Researcher: What surface does this 68-residue minibinder cover on the DUF4375 domain-containing protein from Planococcus salinus?

Target: MLYGSKKDSLPEEEVLEYWFNGEETMEKNFLYNGIFMSLLVPNAKAYEFTMDGFSLSFKRKDMIQQLEETFADFPTDEAAWDQQAIQEFIDRNHESIKEMVNSAEQRKDFFQQGPLTPPLK

Starting binder: SEVEEVAELLRVVLRKINRLQKRDDPEKPVSEATNEVKRLIRKFKGSAVSVDLDPDKKQSLTIEFEND

Predicted structure:
């Protein structure tokens, strides 16, 4: 089950700006860790990232769909359990992952087109 | 417990991948942590695990698993 902020009833537009502001460490950490948990924990169903009473969550399958579109060599099926395939993916793509995570434009594009749901009202 | 064991392993992995985020060179520990993660989580029968990402900022990540 996915949770939004229970602290207040902020307008959705303000919540999206807070979570996806280019300078916010929270959005960067969530995306970076979400990508890696999707990569490293193939039998996960969903993730919920919580920070300071706010939460953001996604289903792994939605993240994988977006990751496969972004990274053609993303390990799937049996490759997702193969240590060598995973390490090779990291070696090839880590710089691009860092660039995506650190770019406000790419984060917004990724989330708007991808599997992540904005924080719930 | 099994939940605590998985949570500690994931915490170690998360620290290593976040260190990689701050640096530009891959490290052997990420590869080793990948192997350990695969071994333990493939056998994990619990429904969810929560790990603390940054105690100072009260950041956490909860992972729900496909177990019935």
């Amino acid at each position: 089950m996915l949770y939004g902020s229970k602290k207040d009833s902020l307008p959705e537009e303000e919540v999206l700006e807070y979570w996806f502001n280019g300078e916010e460490t929270m959005e960067k950490n969530f995306l970076y860790n979400g990508i890696f948990m999707s990569l490293l924990v193939p039998n996960a169903k969903a993730y919920e990232f919580t920070m300071d009473g706010f939460s953001l969550s996604f289903k792994r399958k939605d993240m994988i769909q977006q990751l496969e579109e972004t990274f053609a060599d993303f390990p799937t099926d049996e490759a997702a359990w193969d240590q060598q395939a995973i390490q090779e993916f990291i070696d090839r793509n880590h710089e691009s992952i860092k660039e995506m995570v650190n770019s406000a434009e790419q984060r917004k594009d990724f989330f708007q087109q991808g599997p992540l749901t904005p924080p719930l009202k | 417990s099994e939940v605590e064991e998985v949570a500690e392993l994931l915490r170690v992995v998360l620290r290593k991948i976040n260190r990689l985020q701050k640096r530009d060179d891959p490290e052997k520990p990420v590869s080793e942590a990948t192997n350990e993660v695969k071994r333990l989580i493939r056998k994990f029968k619990g429904s969810a695990v929560s790990v603390d990402l940054d105690p100072d900022k009260k950041q956490s990540l909860t992972i729900e698993f496909e177990n019935d």

Modeller: Its two helices cover a largely hydrophobic patch, including target Y32, F36, M37, L40 and W81, while its second strand pairs with target K45 to T50. All structures and outcomes here are computed predictions, not measurements.

Researcher: What does V30H+N35T do in the binder's second helix?

Modeller: Predicted binding is unchanged, so the starting design stays. H30 loses valine's packing against target I90, while T35 still rests on target Q83.

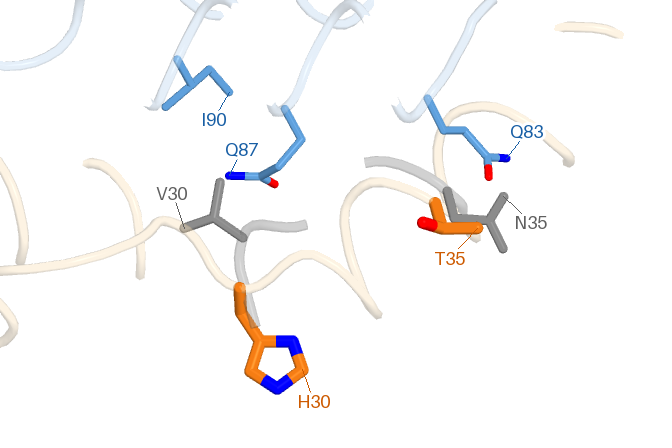
V30H+N35T near target Q83, Q87 and I90, with old side chains gray, new ones orange and target residues blue. The close-ups each come from a single predicted structure, whose polar contacts are dashed; the text counts only contacts that most of the models share.

Researcher: And L20K+V30Y, one in each helix?

Modeller: The predicted effect is neutral. Y30 keeps the contact with target I90, while K20 gives up leucine's packing on target H94, which suggests that packing is dispensable.

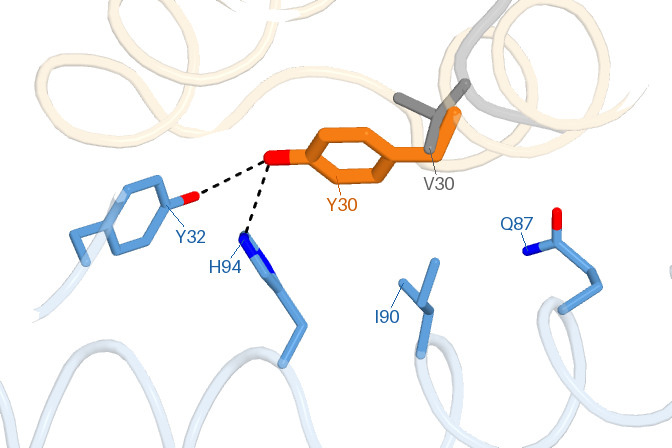
V30Y with target Y32, Q87, I90 and H94.

Researcher: What about L10Y+I17F in the first helix?

Modeller: It is predicted to impair binding severely. Originally, L10 grazes target M37 and V41, and I17 lies against target Y32 and F36. The variant cannot be placed reliably. The larger rings may crowd the interface, but neither can be blamed alone.

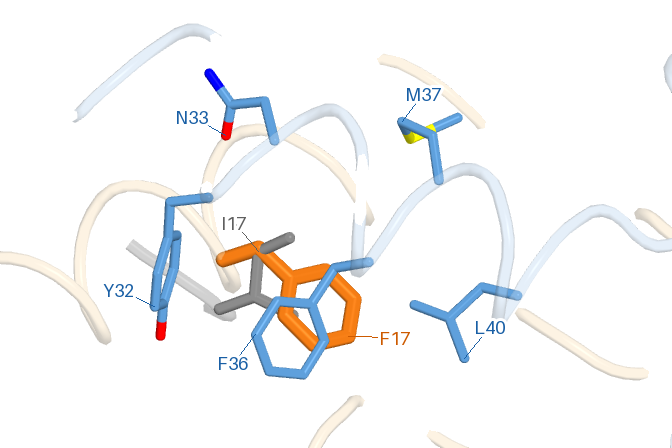
I17F with target Y32, F36 and M37.

Researcher: S47V, in the first strand?

Modeller: The predicted effect is positive, making this the best design so far. Neither side chain holds a target contact, so direct contacts don't explain it. Valine's branched side chain favors strands and may steady the fold. Elsewhere, binder V30 gains a backbone hydrogen bond to target Q87.

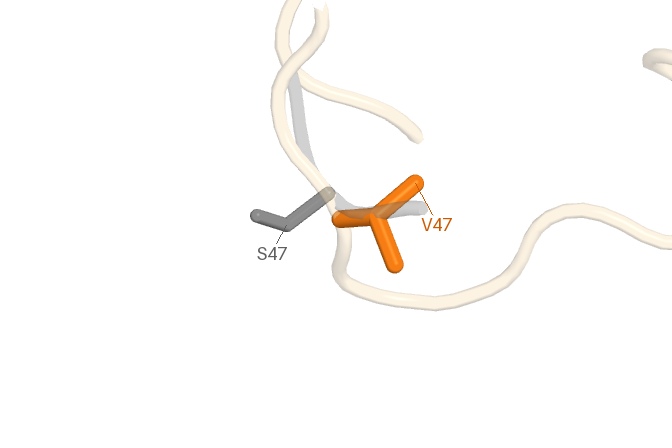
S47V, with no target residue close enough to draw.

Researcher: With V47 carried forward, what does Q21H do in the first helix?

Modeller: Modelled binding stays level. Glutamine contacts target Y32; histidine also reaches target W19 and K98 and hydrogen-bonds to target Y18 and N102. Binder S31 loses its hydrogen bonds to target Q87, possibly offsetting those gains.

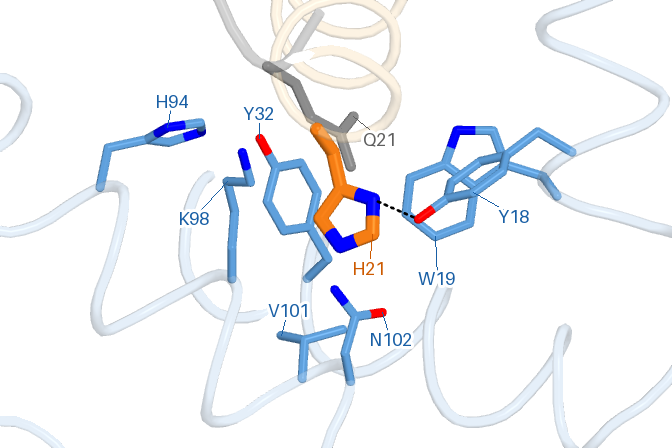
Q21H among target Y18, W19, Y32, K98 and N102.

Researcher: G46A+K57G, in the first strand and the following loop?

Modeller: This variant is far less likely to bind, by the model. Position 46 makes no lasting contact either way, but G57 loses lysine's backbone pairing with target D52, and binder I41 lets go of target V41, N43 and W81. An added methyl group or a looser loop might shift the binder.

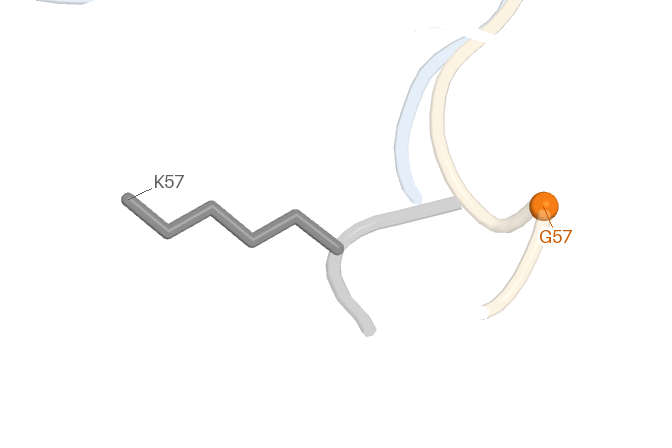
K57G, with the old binder laid onto the new pose and no target residue close enough to draw.

Researcher: How about K38H+L53I, in the second helix and first strand?

Modeller: The pair is predicted to improve binding greatly and joins V47 in the best design so far. K38 lies against target W81 and hydrogen-bonds to the backbone of target A80. H38 keeps W81, adds packing on target P42, and bonds instead to target Q83 and the L40 backbone. A compact ring with polar nitrogens seems suited to this partly polar site. I53 also gains hydrophobic contact with target F49, so the credit cannot be assigned to either alone.

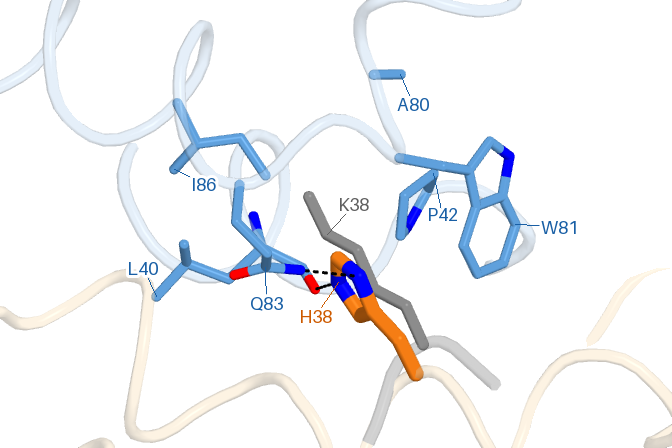
K38H with target L40, P42, A80, W81 and Q83.

Researcher: From there, I53M+E64A, one in each strand?

Modeller: The predicted effect is negative. A64 preserves the backbone pairing with target K45 and A46, but M53 only brushes target F49, and binder K57 loses target Y18 and W19. Flexible methionine may fit less snugly than isoleucine, or alanine may weaken the strand.

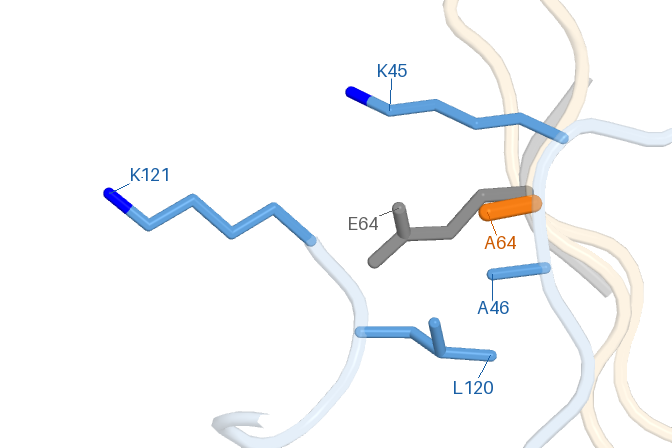
E64A beside target K45 and A46.

Researcher: Q21M+F65Y, in the first helix and second strand?

Modeller: By the model, binding is about as likely as before. M21 keeps target Y32 and adds target K98 and V101. Y65 gains a hydrogen bond to target N43 but loses phenylalanine's contact with target V41, and binder E66 loses its backbone pairing. These exchanges may cancel.

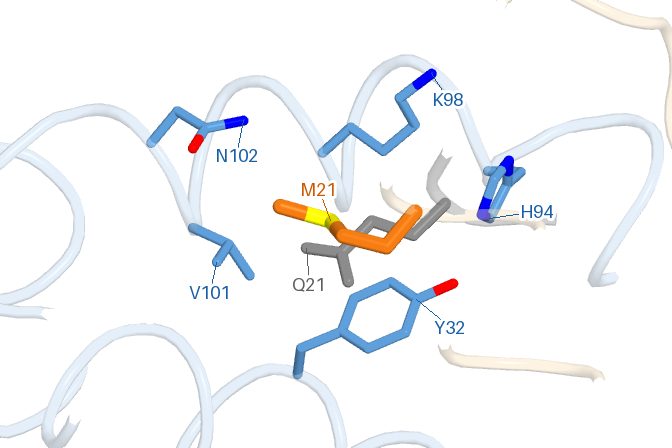
Q21M with target Y32, K98 and V101.

Researcher: What if the substitutions are Q21I+P29D, the latter between the helices?

Modeller: They are predicted to impair binding. I21 still touches target Y32, but its backbone hydrogen bond moves to target K98. D29 loses proline's packing on target Q87, and binder V30 loses its bond there too. Proline's rigidity may help position that loop, though this pair doesn't isolate it.

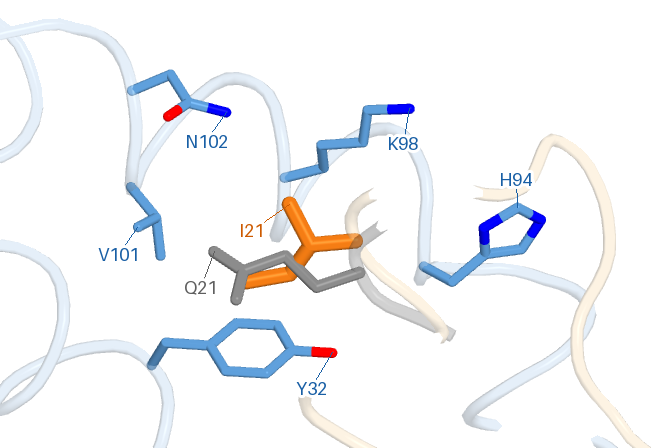
Q21I with target Y32, H94 and K98.

Researcher: K58R+L61V, both in the second strand?

Modeller: Binding becomes less likely in the model. R58 keeps the salt bridge to target E12 and adds one to target D52, but loses backbone pairing there. L61 spans target M37, Y47 and F49, whereas V61 reaches only F49, so valine may be too short.

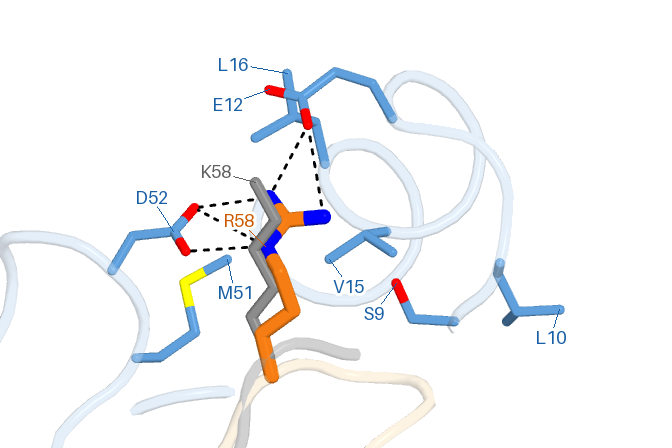
K58R near target E12, V15 and D52.

Researcher: Does E32K in the second helix matter?

Modeller: No real change is predicted. Glutamate only skims target Q83 and lysine makes no stable contact, so the charge here probably matters little.

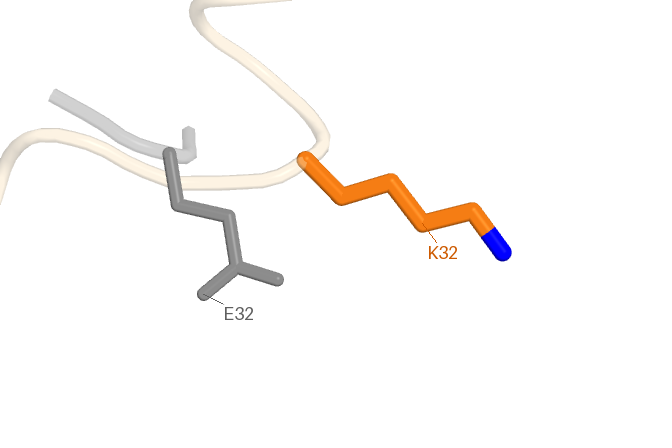
E32K, with the old binder laid onto the new pose and no target residue close enough to draw.

Researcher: L61T+E66D, in and just beyond the second strand?

Modeller: Here the predicted effect is negative. T61 hydrogen-bonds to the backbone of target E48 but, like valine, loses target M37 and Y47. D66 loses glutamate's backbone pairing with target N43 and packing on target K45. Either shortening could contribute.

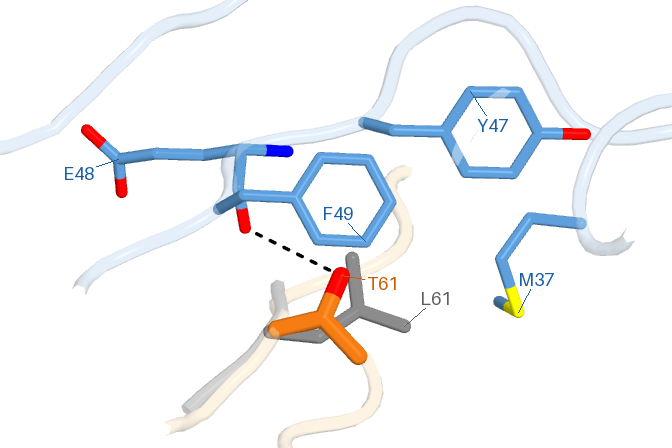
L61T with target M37, Y47, E48 and F49.

Researcher: And R42Q in the second helix?

Modeller: Predicted binding holds steady. Both side chains lean on target W81, which apparently needs no positive charge here.

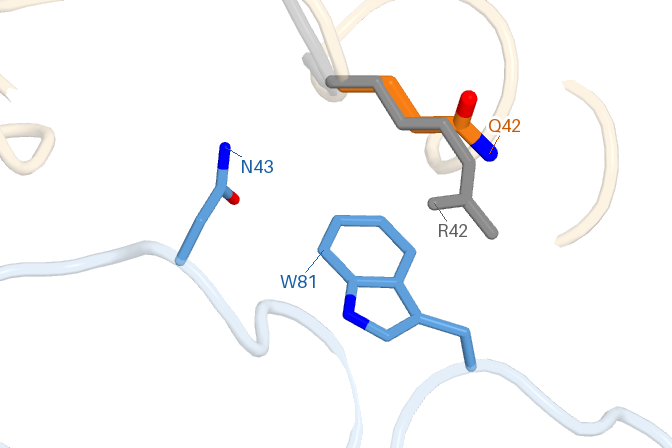
R42Q beside target N43 and W81.

Researcher: R23E, in the loop after the first helix?

Modeller: Its predicted effect is neutral. Arginine sits near the like charge of target K98. Glutamate removes that repulsion but scarcely reaches the lysine, perhaps explaining why nothing is gained.

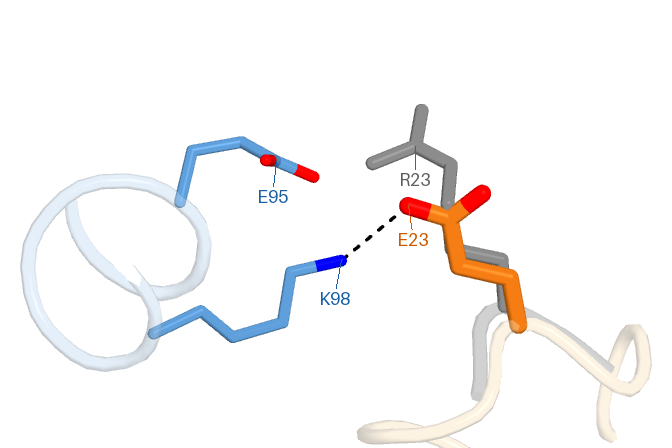
R23E near target E95 and K98.

Researcher: What about I17V+K57G, in the first helix and the loop between the strands?

Modeller: That combination is predicted to impair binding. V17 retains isoleucine's contacts with target Y32 and F36. In the best design so far, K57 lies along target L10, Y18 and W19; glycine loses all three, and binder K58 loses target E12 and D52. The loop seems the likelier cause, although K57G is never seen alone.

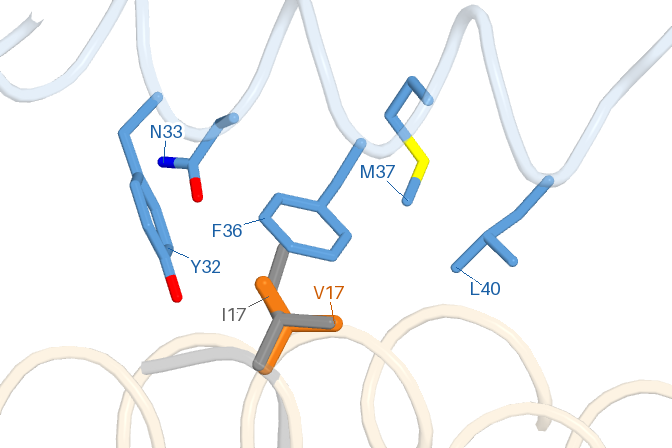
I17V with target Y32, F36 and M37.

Researcher: And L10H in the first helix?

Modeller: The predicted effect is strongly negative. Leucine's light touch on target M37 and V41 disappears, which seems too little to explain it. Binder L14, P29 and K57 also lose contacts. Leucine may support the binder's own core, where a polar ring would fit poorly, consistent with the variant containing L10Y.

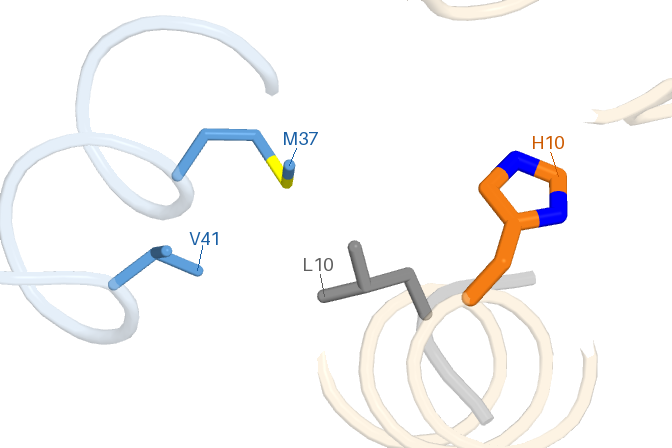
L10H near target M37 and V41.

Researcher: Which design is best overall?

Modeller: The one carrying K38H+S47V+L53I, which the model finds far more likely to bind than the start, with a confidently predicted interface.

Final binder: SEVEEVAELLRVVLRKINRLQKRDDPEKPVSEATNEVHRLIRKFKGVAVSVDIDPDKKQSLTIEFEND

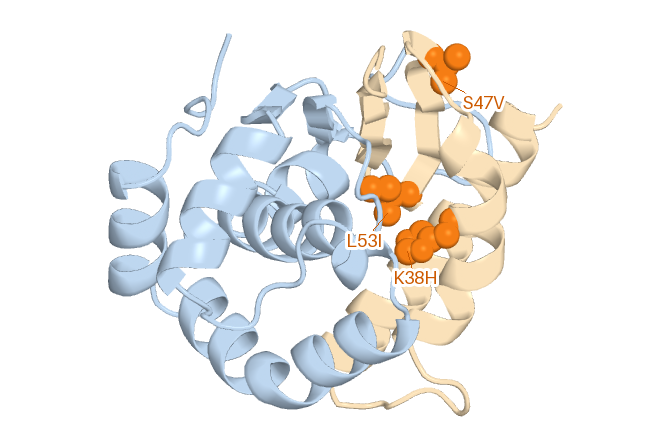
The final complex, with the target pale blue, the binder pale orange and side chains that differ from the start as orange spheres.

Researcher: So what does this target want from a binder?

Modeller: The predictions favor a strand paired with the target's backbone through binder positions 60, 62, 64 and 66, backed by hydrophobic side chains. Binder I53, L61, I63 and F65 together cover target M37, V41, Y47 and F49, while binder L14, I17 and I41 supply packing from the helices. They also favor strand-forming valine at 47, and a hydrogen-bonding histidine at 38 together with isoleucine at 53. Binder K57 offers a long side chain to the target's aromatic rings, and binder K58 a positive charge to target E12.

Binder positions 23, 32 and 42 tolerate changes of charge, and extra contacts at 21 bring no predicted gain. The clearest thing to avoid is a polar ring in place of binder L10. With less certainty, because those substitutions come in pairs, the predictions also disfavor shortening L61, putting glycine at 57 and giving up proline at 29.